Changing an antibody Fv against a KTSC domain-containing protein

Target, a KTSC domain-containing protein from Bacteroidota: MGNLFENKTLEISAEGVKIVVSEYTVNDQQVFRLLFSDGRLPLVITRISALSSNLWTSIPQGRQKEAELFGKEISKHLKT

Starting Fv, numbered sequentially along each chain: VH: EVQLVESGAEVKKPGSSVKVSCKASGGTLSNYTITWVRQAPGQGLEWVGGFISLLRIANYAQKFQGRVTITADESTSTAYMELTSLTSEDTAVYYCARALGYSSGWYDPWGQGTLVTVSS VL: DIQLTQSPSSLSASVGDRVTITCQASQDTYADLNWYQQKPGKAPNLLIYDDDKLQTGVPSRFRGSGSGTDFTFTISSLQPEDIATYYCQQFGPDSLTFGQGTRLEIK

The predicted pose of the binder on its target:
């Protein structure tokens, strides 16, 4: 089974910032670590399946706006 | 409406351990982060650690590394915090709190608090 | 780790006054900032989330503002029931951080 990222990382752009995304699995949960070109602190996000929708959240929680924005961008590259 | 109900007050001797429970009623802990925050008498709020149910892992404030264990039992909707090697500096009210739903890094609701008194 | 420094640490004001409390983060982590009210003997209660949004049921006299490292909490017209300690809170990469608190009393 191949990873979503055929290379070991994925590069995306959002809001004028380049982001290097690495994929990991923790206890069967897919987790993404984001490194930013603008020097902001790394961000770790994951998808949470809600009863009626999928949501993105940061780990630990507290960077929700970024999780939603960048999770949407990452979703464009995920296998469904 | 979800409520978090904590276990009762405890009086402990130095060097012992305490385990505080936090039960969700009217809801569940699944897919939430549960955090533990303490407050010594007359002092501010201090983060102890939390449990990320989705990942089934805990994270701890560096100050408590090695002395604290945080777990959750999804079948009973109960989280636990165990603190070992107690000293008088651990006397505090211990709160649990749940991260709100699927959308935020804020905590609502909070438990009522558990007073832990450590004295000889 | 980040530090959140609130100012002032305590204040007294009269009913009807505008009250302003500030919270300064030691660095910009791009994390949302939240404000809690804690009345004596009670657990903290969320008032403001995501910098400036009111939690359901919170009176509109409470407001949050700011971004980056500088955040402000305002009570537009102080009421007697607002006697409490107020805390800002932000979640950093490895920790959850509270400000040291601001004790508000009524003259």
């Amino acid at each position: 089974m191949g990873n979503l990222f055929e290379n070991k990382t994925l590069e995306i752009s959002a809001e004028g910032v380049k982001i290097v995304v690495s994929e990991y699995t923790v206890n069967d949960q897919q987790v993404f670590r984001l490194l930013f070109s603008d020097g902001r602190l790394p961000l770790v996000i994951t998808r949470i399946s809600a009863l009626s929708s999928n949501l993105w959240t940061s780990i630990p929680q507290g960077r929700q706006k970024e999780a939603e924005l960048f999770g949407k961008e990452i979703s464009k590259h995920l296998k469904t | 409406e979800v409520q978090l109900v904590e276990s009762g007050a405890e009086v402990k001797k130095p060097g012992s351990s305490v385990k505080v429970s936090c039960k969700a009623s009217g809801g569940t802990l699944s897919n939430y982060t549960i955090t533990w925050v303490r407050q010594a008498p007359g002092q501010g709020l201090e983060w102890v650690g939390g449990f990320i149910s989705l990942l089934r892992i805990a994270n701890y404030a560096q100050k408590f590394q090695g002395r604290v264990t945080i777990t959750a039992d999804e079948s009973t909707s109960t989280a636990y915090m165990e603190l070992t090697s107690l000293t008088s500096e651990d006397t505090a009210v211990y709160y649990c709190a749940r991260a709100l739903g699927y959308s935020s890094g804020w905590y609502d609701p909070w438990g009522q608090g558990t007073l832990v008194t450590v004295s000889s | 780790d980040i530090q959140l420094t609130q100012s002032p640490s305590s204040l007294s004001a009269s009913v009807g006054d505008r009250v302003t409390i500030t919270c300064q983060a030691s660095q910009d982590t791009y994390a949302d900032l939240n404000w809690y009210q804690q009345k004596p003997g009670k657990a903290p209660n969320l008032l403001i989330y995501d910098d400036d949004k009111l939690q359901t049921g919170v009176p509109s006299r409470f407001r949050g503002s700011g971004s980056g490292t500088d955040f402000t909490f305002t009570i537009s017209s102080l009421q007697p029931e607002d006697i409490a300690t107020y805390y800002c809170q932000q979640f950093g990469p490895d920790s959850l951080t509270f400000g040291q608190g601001t004790r508000l009393e009524i003259k």

All structures and outcomes here are computed predictions, not measurements.

1. Light-chain Tyr30Met + Phe91Tyr. In the starting design, our first reference, Tyr30 (CDR-L1) rests against the target's Arg40 and Glu66, and Phe91 (CDR-L3) against its Pro60, Gln61 and Gly62. Predicted binding deteriorates. The mutant cannot be placed reliably, so neither the lost ring nor the added hydroxyl can be singled out.

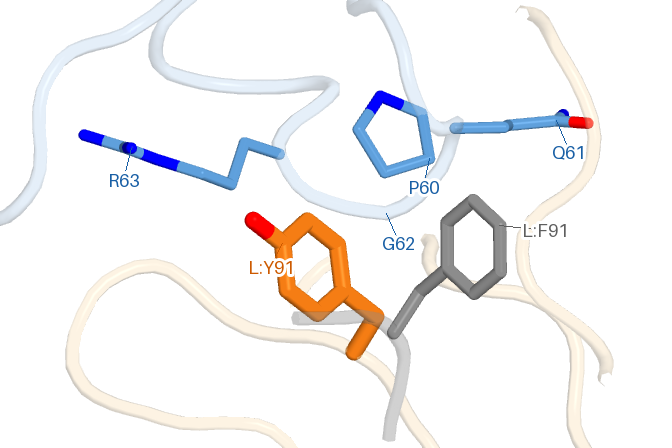
Light-chain Phe91Tyr by target Pro60 to Arg63, with the old side chain gray, the new one orange and the target blue. The close-ups each come from a single predicted structure, whose polar contacts are dashed; the text goes by what most predictions agree on, which may be fewer bonds.

2. Heavy-chain Gly101Ser + light-chain Asp32Glu. Gly101 (CDR-H3) grazes target Gln61, while Asp32 (CDR-L1) has a backbone hydrogen bond with target Gly62 and a salt bridge to Lys65. The pair is worth a look because it improves predicted binding, becoming the reference. Ser101's backbone hydrogen-bonds to target Thr57 and Gln61. Glu32 keeps the Gly62 bond and trades the salt bridge for hydrogen bonds to the backbone of Gln64 and Lys65. Its longer side chain may cap the helix starting there, though either change could account for the gain.

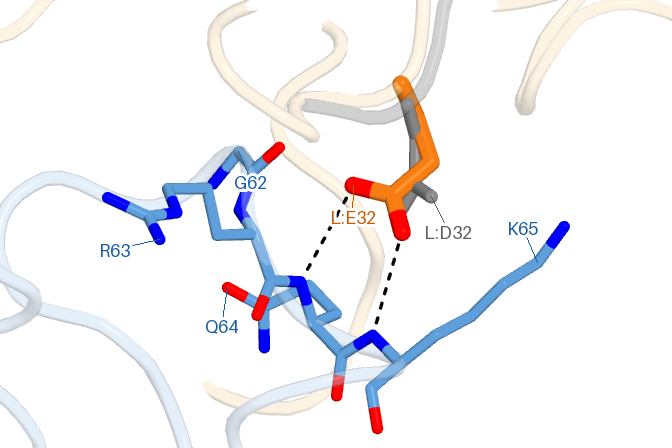
Light-chain Asp32Glu by target Gly62 to Lys65.

3. Heavy-chain Ser103Asp + Gly105Ile, both in CDR-H3. Ser103's backbone hydrogen-bonds to target Gln61, and Gly105 skims Gln61 and Gly62. Introduced into the reference, these produce a loss in predicted binding. Ile105 packs against target Gly62 and Gln64, but Asp103 makes no lasting contact, and heavy-chain Thr33 also loses its bond to Gln61. Disturbed bonding around that glutamine may outweigh the added packing.

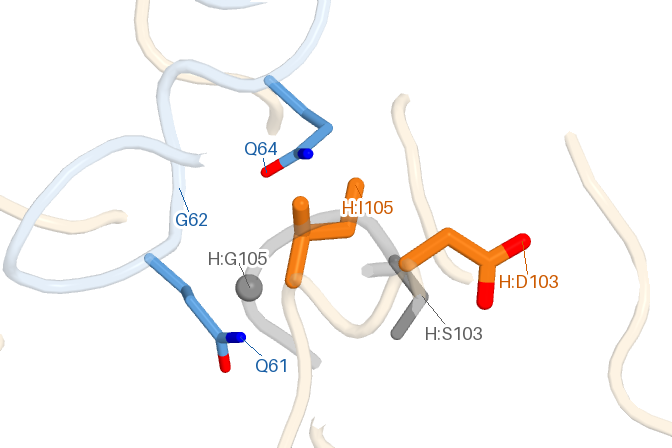
Heavy-chain Ser103Asp and Gly105Ile by target Gln61, Gly62 and Gln64.

4. Heavy-chain Leu55Asn + Ser101Gly. Leu55 (CDR-H2) sits against target Val26, Gln29 and Ile59, with its backbone bonded to Asn27; Ser101 bonds to target Thr57 and Gln61. This mutant is predicted to be a much weaker binder than the reference, and has no dependable pose. A polar amide probably suits that largely hydrophobic patch poorly, but the simultaneous reversion at 101 clouds the cause.

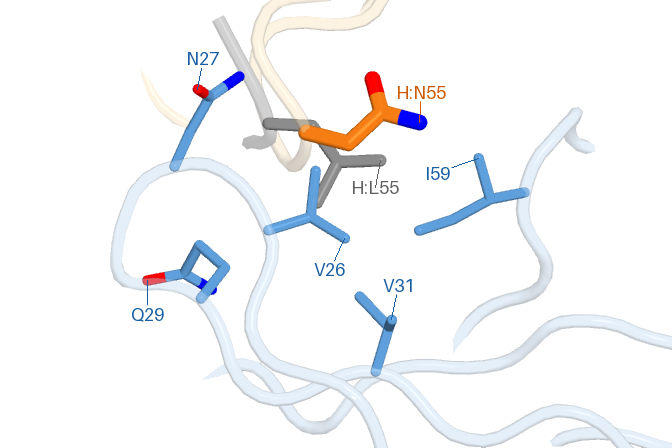
Heavy-chain Leu55Asn by target Val26, Asn27, Gln29, Val31 and Ile59.

5. Heavy-chain Leu55Gly alone removes the side chain covering target Val26, Gln29 and Ile59. In silico, affinity declines sharply relative to the reference. Again no reliable pose emerges. Since Ser101 is retained, losing the leucine is enough by itself, presumably because its packing anchors CDR-H2.

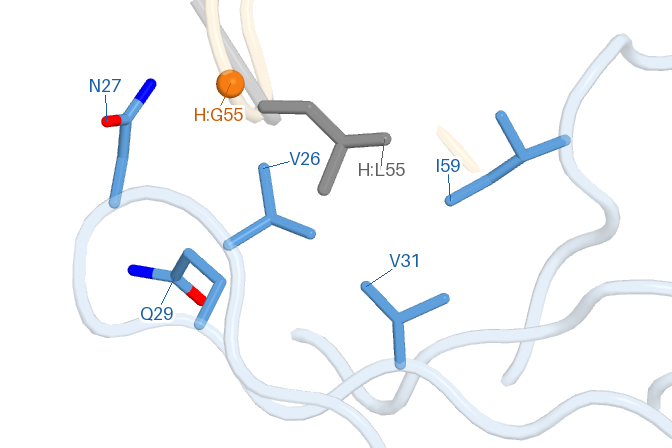
Heavy-chain Leu55Gly by target Val26, Asn27, Gln29, Val31 and Ile59.

6. Light-chain Tyr30Asp + Glu32Asp. Tyr30 lies against target Arg40 and Glu66, and Glu32 engages the stretch from Gly62 to Lys65. Modelled binding deteriorates versus the reference. The placement is too uncertain to read contacts from. Asp30 might be repelled by target Glu66, and Asp32 might fall short of the helix, but the pair cannot separate these ideas.

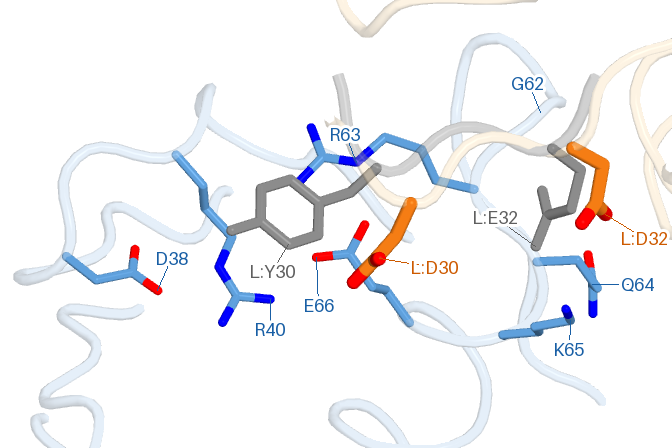
Light-chain Tyr30Asp and Glu32Asp by target Asp38, Arg40 and Gly62 to Glu66.

7. Heavy-chain Leu100His. Leu100 (CDR-H3) meets the target through a backbone hydrogen bond to Gln61. The change deserves a look, as it improves computed binding, and it joins the reference. His100 has no persistent target contact in this model, and heavy-chain Leu55 slips off target Val26, so the contacts don't explain the gain.

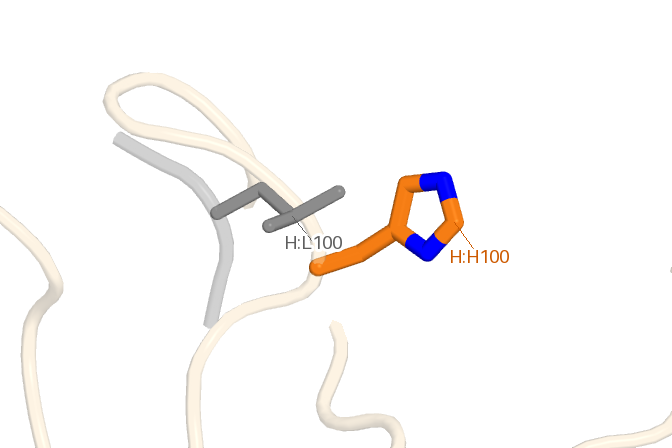
Heavy-chain Leu100His, with the old binder laid onto the new pose and no target residue near enough to draw.

8. Light-chain Pro93Phe. Pro93 (CDR-L3) touches target Leu41. Placed in the reference, the change produces a gain in predicted binding and is carried forward. Phe93 covers both Leu41 and Pro42, and the larger ring probably buries more of that nonpolar loop surface. Elsewhere, heavy-chain Leu55 regains target Val26, while light-chain Phe91 leaves Gln61.

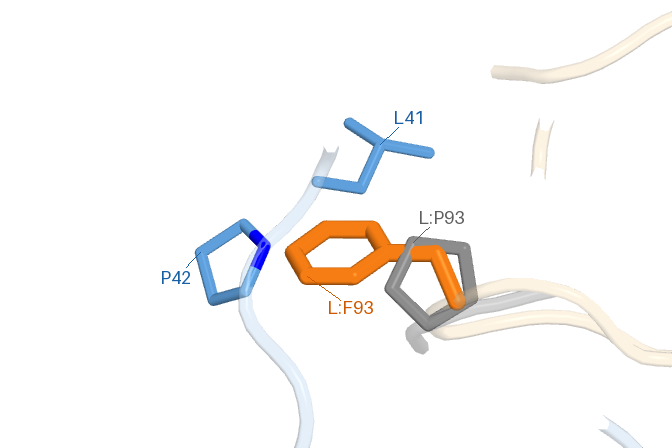
Light-chain Pro93Phe by target Leu41 and Pro42.

9. Heavy-chain Trp106Phe. Trp106 (CDR-H3) has no sustained contact with the target. The mutant is expected to be a weaker binder than the reference. Phe106 makes none either, so the interface offers no explanation; perhaps the larger ring supports the loop from within the antibody.

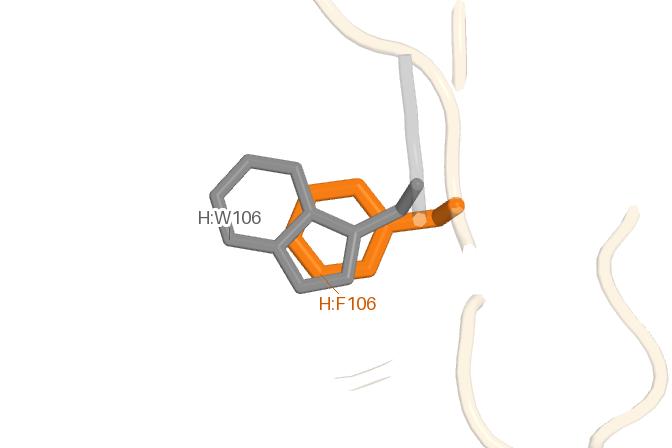
Heavy-chain Trp106Phe, with no target residue near enough to draw.

10. Heavy-chain Tyr102Ala + light-chain Tyr30Ser. Tyr102 (CDR-H3) lies on target Ile48, Leu51 and Leu55, and Tyr30 on target Arg40 and Glu66. Computed affinity falls far below that of the reference. Ala102 offers only a backbone bond to target Gln61, and Ser30 just brushes Glu66. Stripping away two aromatic surfaces is the likely cause, with each one's share unknown.

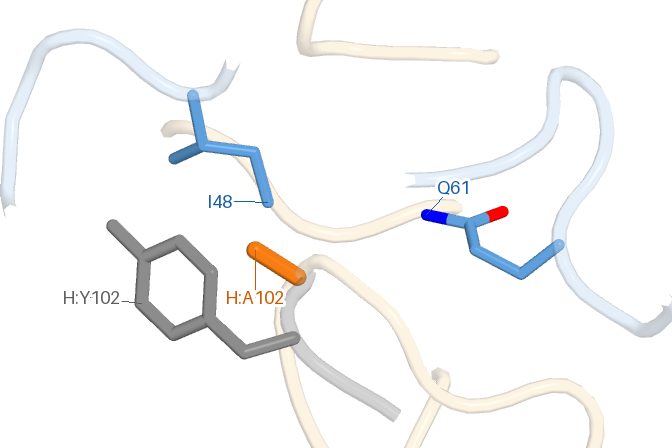
Heavy-chain Tyr102Ala by target Ile48 and Gln61, with the old binder laid onto the new pose.

11. Light-chain Glu32Leu. Glu32 now packs against target Arg63 and Gln64, and hydrogen-bonds to the backbone of Gly62, Gln64 and Lys65. Predicted binding deteriorates badly versus the reference. Leu32 keeps the backbone-to-backbone bond with Gly62 and leans on Lys65, but its side chain cannot accept hydrogen bonds. Losing those bonds at the start of the helix probably explains much of the drop.

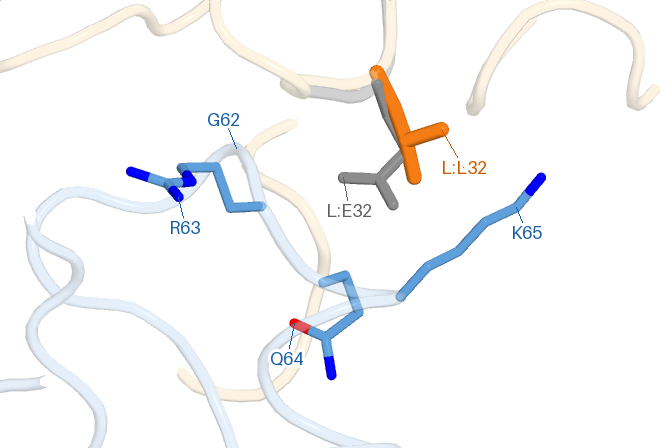
Light-chain Glu32Leu by target Gly62 to Lys65.

12. Heavy-chain Leu54Tyr + light-chain Phe91Asp. Leu54 (CDR-H2) only lightly touches target Gln29, Thr46, Ile48, Thr57 and Ile59, while Phe91 rests on target Pro60. The pair is worth a look because it impairs modelled binding. Tyr54 settles on Thr46, Ile48 and Thr57, and Asp91 contacts Gln61 instead of Pro60. Meanwhile heavy-chain Ile52 loses target Ile59, heavy-chain Leu55 loses Val26, and light-chain Glu32 loses its bond to Gln64. Either change could be unsettling those neighbors.

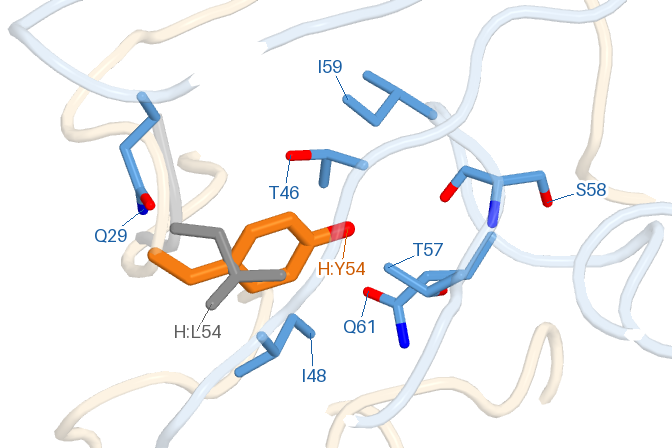
Heavy-chain Leu54Tyr by target Gln29, Thr46, Ile48, Thr57, Ser58, Ile59 and Gln61.

13. Light-chain Glu32Asp, this time alone, shortens the side chain that bonds to the backbone of target Gln64 and Lys65. Introduced into the reference, it produces a large loss in predicted binding. Asp32 keeps the Gly62 bond and restores the Lys65 salt bridge, but misses the helix backbone. Taken with Leu32, this suggests the position needs both a carboxylate and the reach of glutamate.

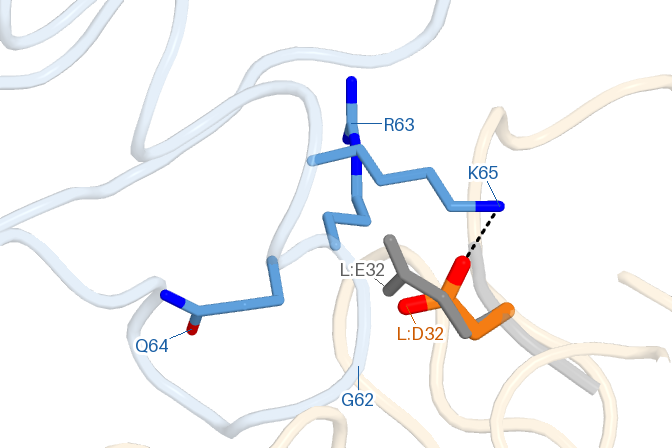
Light-chain Glu32Asp by target Gly62 to Lys65.

14. Heavy-chain Leu55Phe. Leu55 now contacts target Val26, Gln29, Val31 and Ile59, and its backbone bonds to Asn27. The mutant is modelled as a far weaker binder than the reference. Phe55 keeps all those contacts and adds target Thr46, yet heavy-chain Ile52 comes off Ile59 and light-chain Phe93 off Pro42. The ring may be too bulky to let the rest of the Fv seat properly. With the Gly and Asn mutants, this points to a site that favors a medium-sized hydrophobic residue.

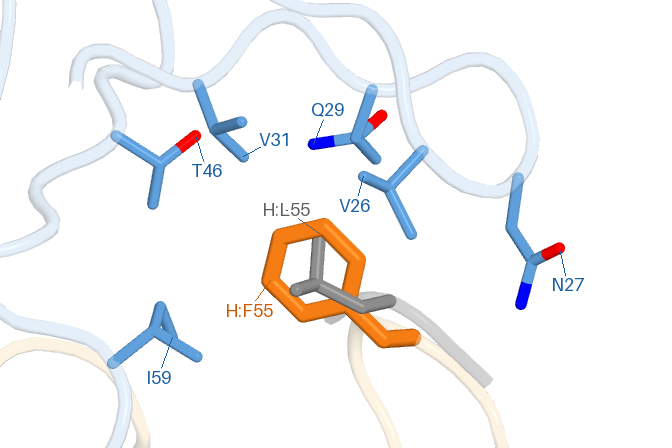
Heavy-chain Leu55Phe by target Val26, Asn27, Gln29, Val31, Thr46 and Ile59.

15. Heavy-chain Ser103Gly + light-chain Gly92Leu. Both old residues hydrogen-bond through their backbones, Ser103 to target Gln61 and Gly92 (CDR-L3) to target Arg63. In silico, affinity declines steeply relative to the reference. Gly103 bonds to Thr57 instead, Leu92 has no stable contact, and light-chain Thr29 also lets go of Arg63. Adding or removing a glycine could reshape either loop, so the cause stays ambiguous.

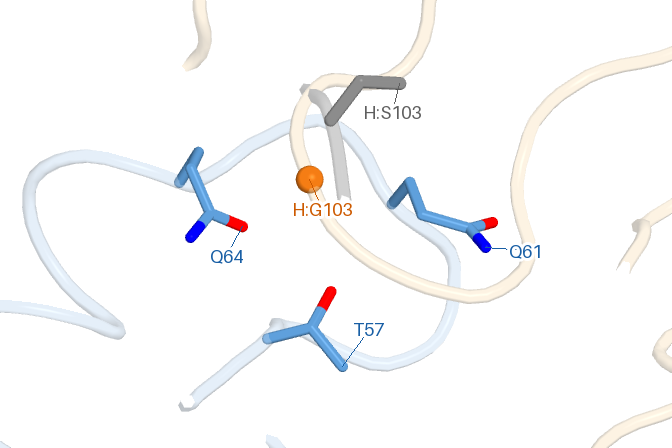
Heavy-chain Ser103Gly by target Thr57, Gln61 and Gln64.

16. Light-chain Tyr30Gly removes the ring lying against target Arg40 and Glu66. Predicted binding deteriorates greatly versus the reference. Gly30 makes only glancing contact with target Gly62, Arg63 and Glu66. This isolates position 30, where the ring probably supplies a broad surface for those two long charged side chains. The Met, Asp and Ser mutants fit that reading, though each carried a second change.

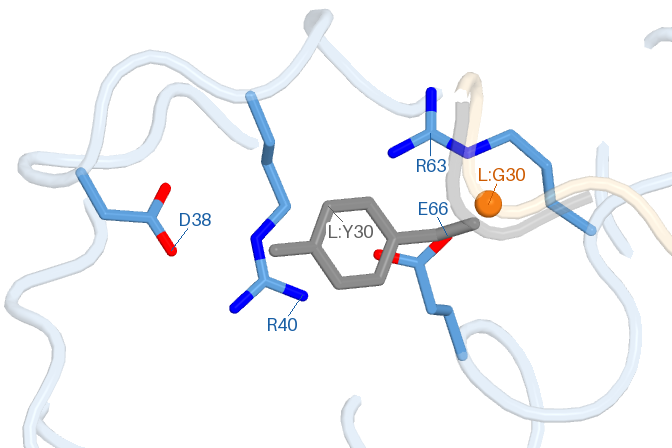
Light-chain Tyr30Gly by target Asp38, Arg40, Arg63 and Glu66.

The best design overall is mutant 8, carrying heavy-chain Leu100His + Gly101Ser and light-chain Asp32Glu + Pro93Phe. It is predicted to bind far better than the start, with a confidently modelled interface.

Its sequence: VH: EVQLVESGAEVKKPGSSVKVSCKASGGTLSNYTITWVRQAPGQGLEWVGGFISLLRIANYAQKFQGRVTITADESTSTAYMELTSLTSEDTAVYYCARAHSYSSGWYDPWGQGTLVTVSS VL: DIQLTQSPSSLSASVGDRVTITCQASQDTYAELNWYQQKPGKAPNLLIYDDDKLQTGVPSRFRGSGSGTDFTFTISSLQPEDIATYYCQQFGFDSLTFGQGTRLEIK

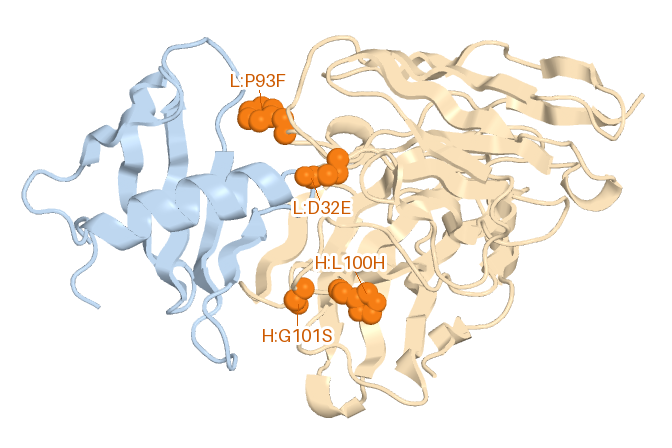
The whole final complex, with the target pale blue, the binder pale orange and the side chains that differ from the start as orange spheres.

For this target, the predictions favor a binder that grips the loop and helix from Pro60 to Lys65, with packing on either side. Light-chain 32 wants glutamate, which reaches the helix backbone. In the final model, target Gln61 is hydrogen-bonded by heavy-chain Thr33 and the backbones of His100, Ser101 and Ser103, while target Arg63 is held by the backbones of light-chain Thr29 and Gly92.

For packing, the predictions favor leucine at heavy-chain 55 against the target's Val26, Val31 and Ile59, tyrosine at light-chain 30 against Arg40 and Glu66, and phenylalanine at light-chain 93 over Leu41 and Pro42. Heavy-chain Tyr102 on the target's Ile48, Leu51 and Leu55 also looks worth keeping, though it was never changed alone. Heavy-chain His100 and Trp106 are preferred for reasons the contacts don't reveal.

They argue against shortening light-chain Glu32 or making it nonpolar, stripping the ring from light-chain Tyr30, and making heavy-chain Leu55 much smaller or bulkier. Be wary, too, of an extra contact or salt bridge that comes at the cost of neighboring packing or bonds to the target's backbone.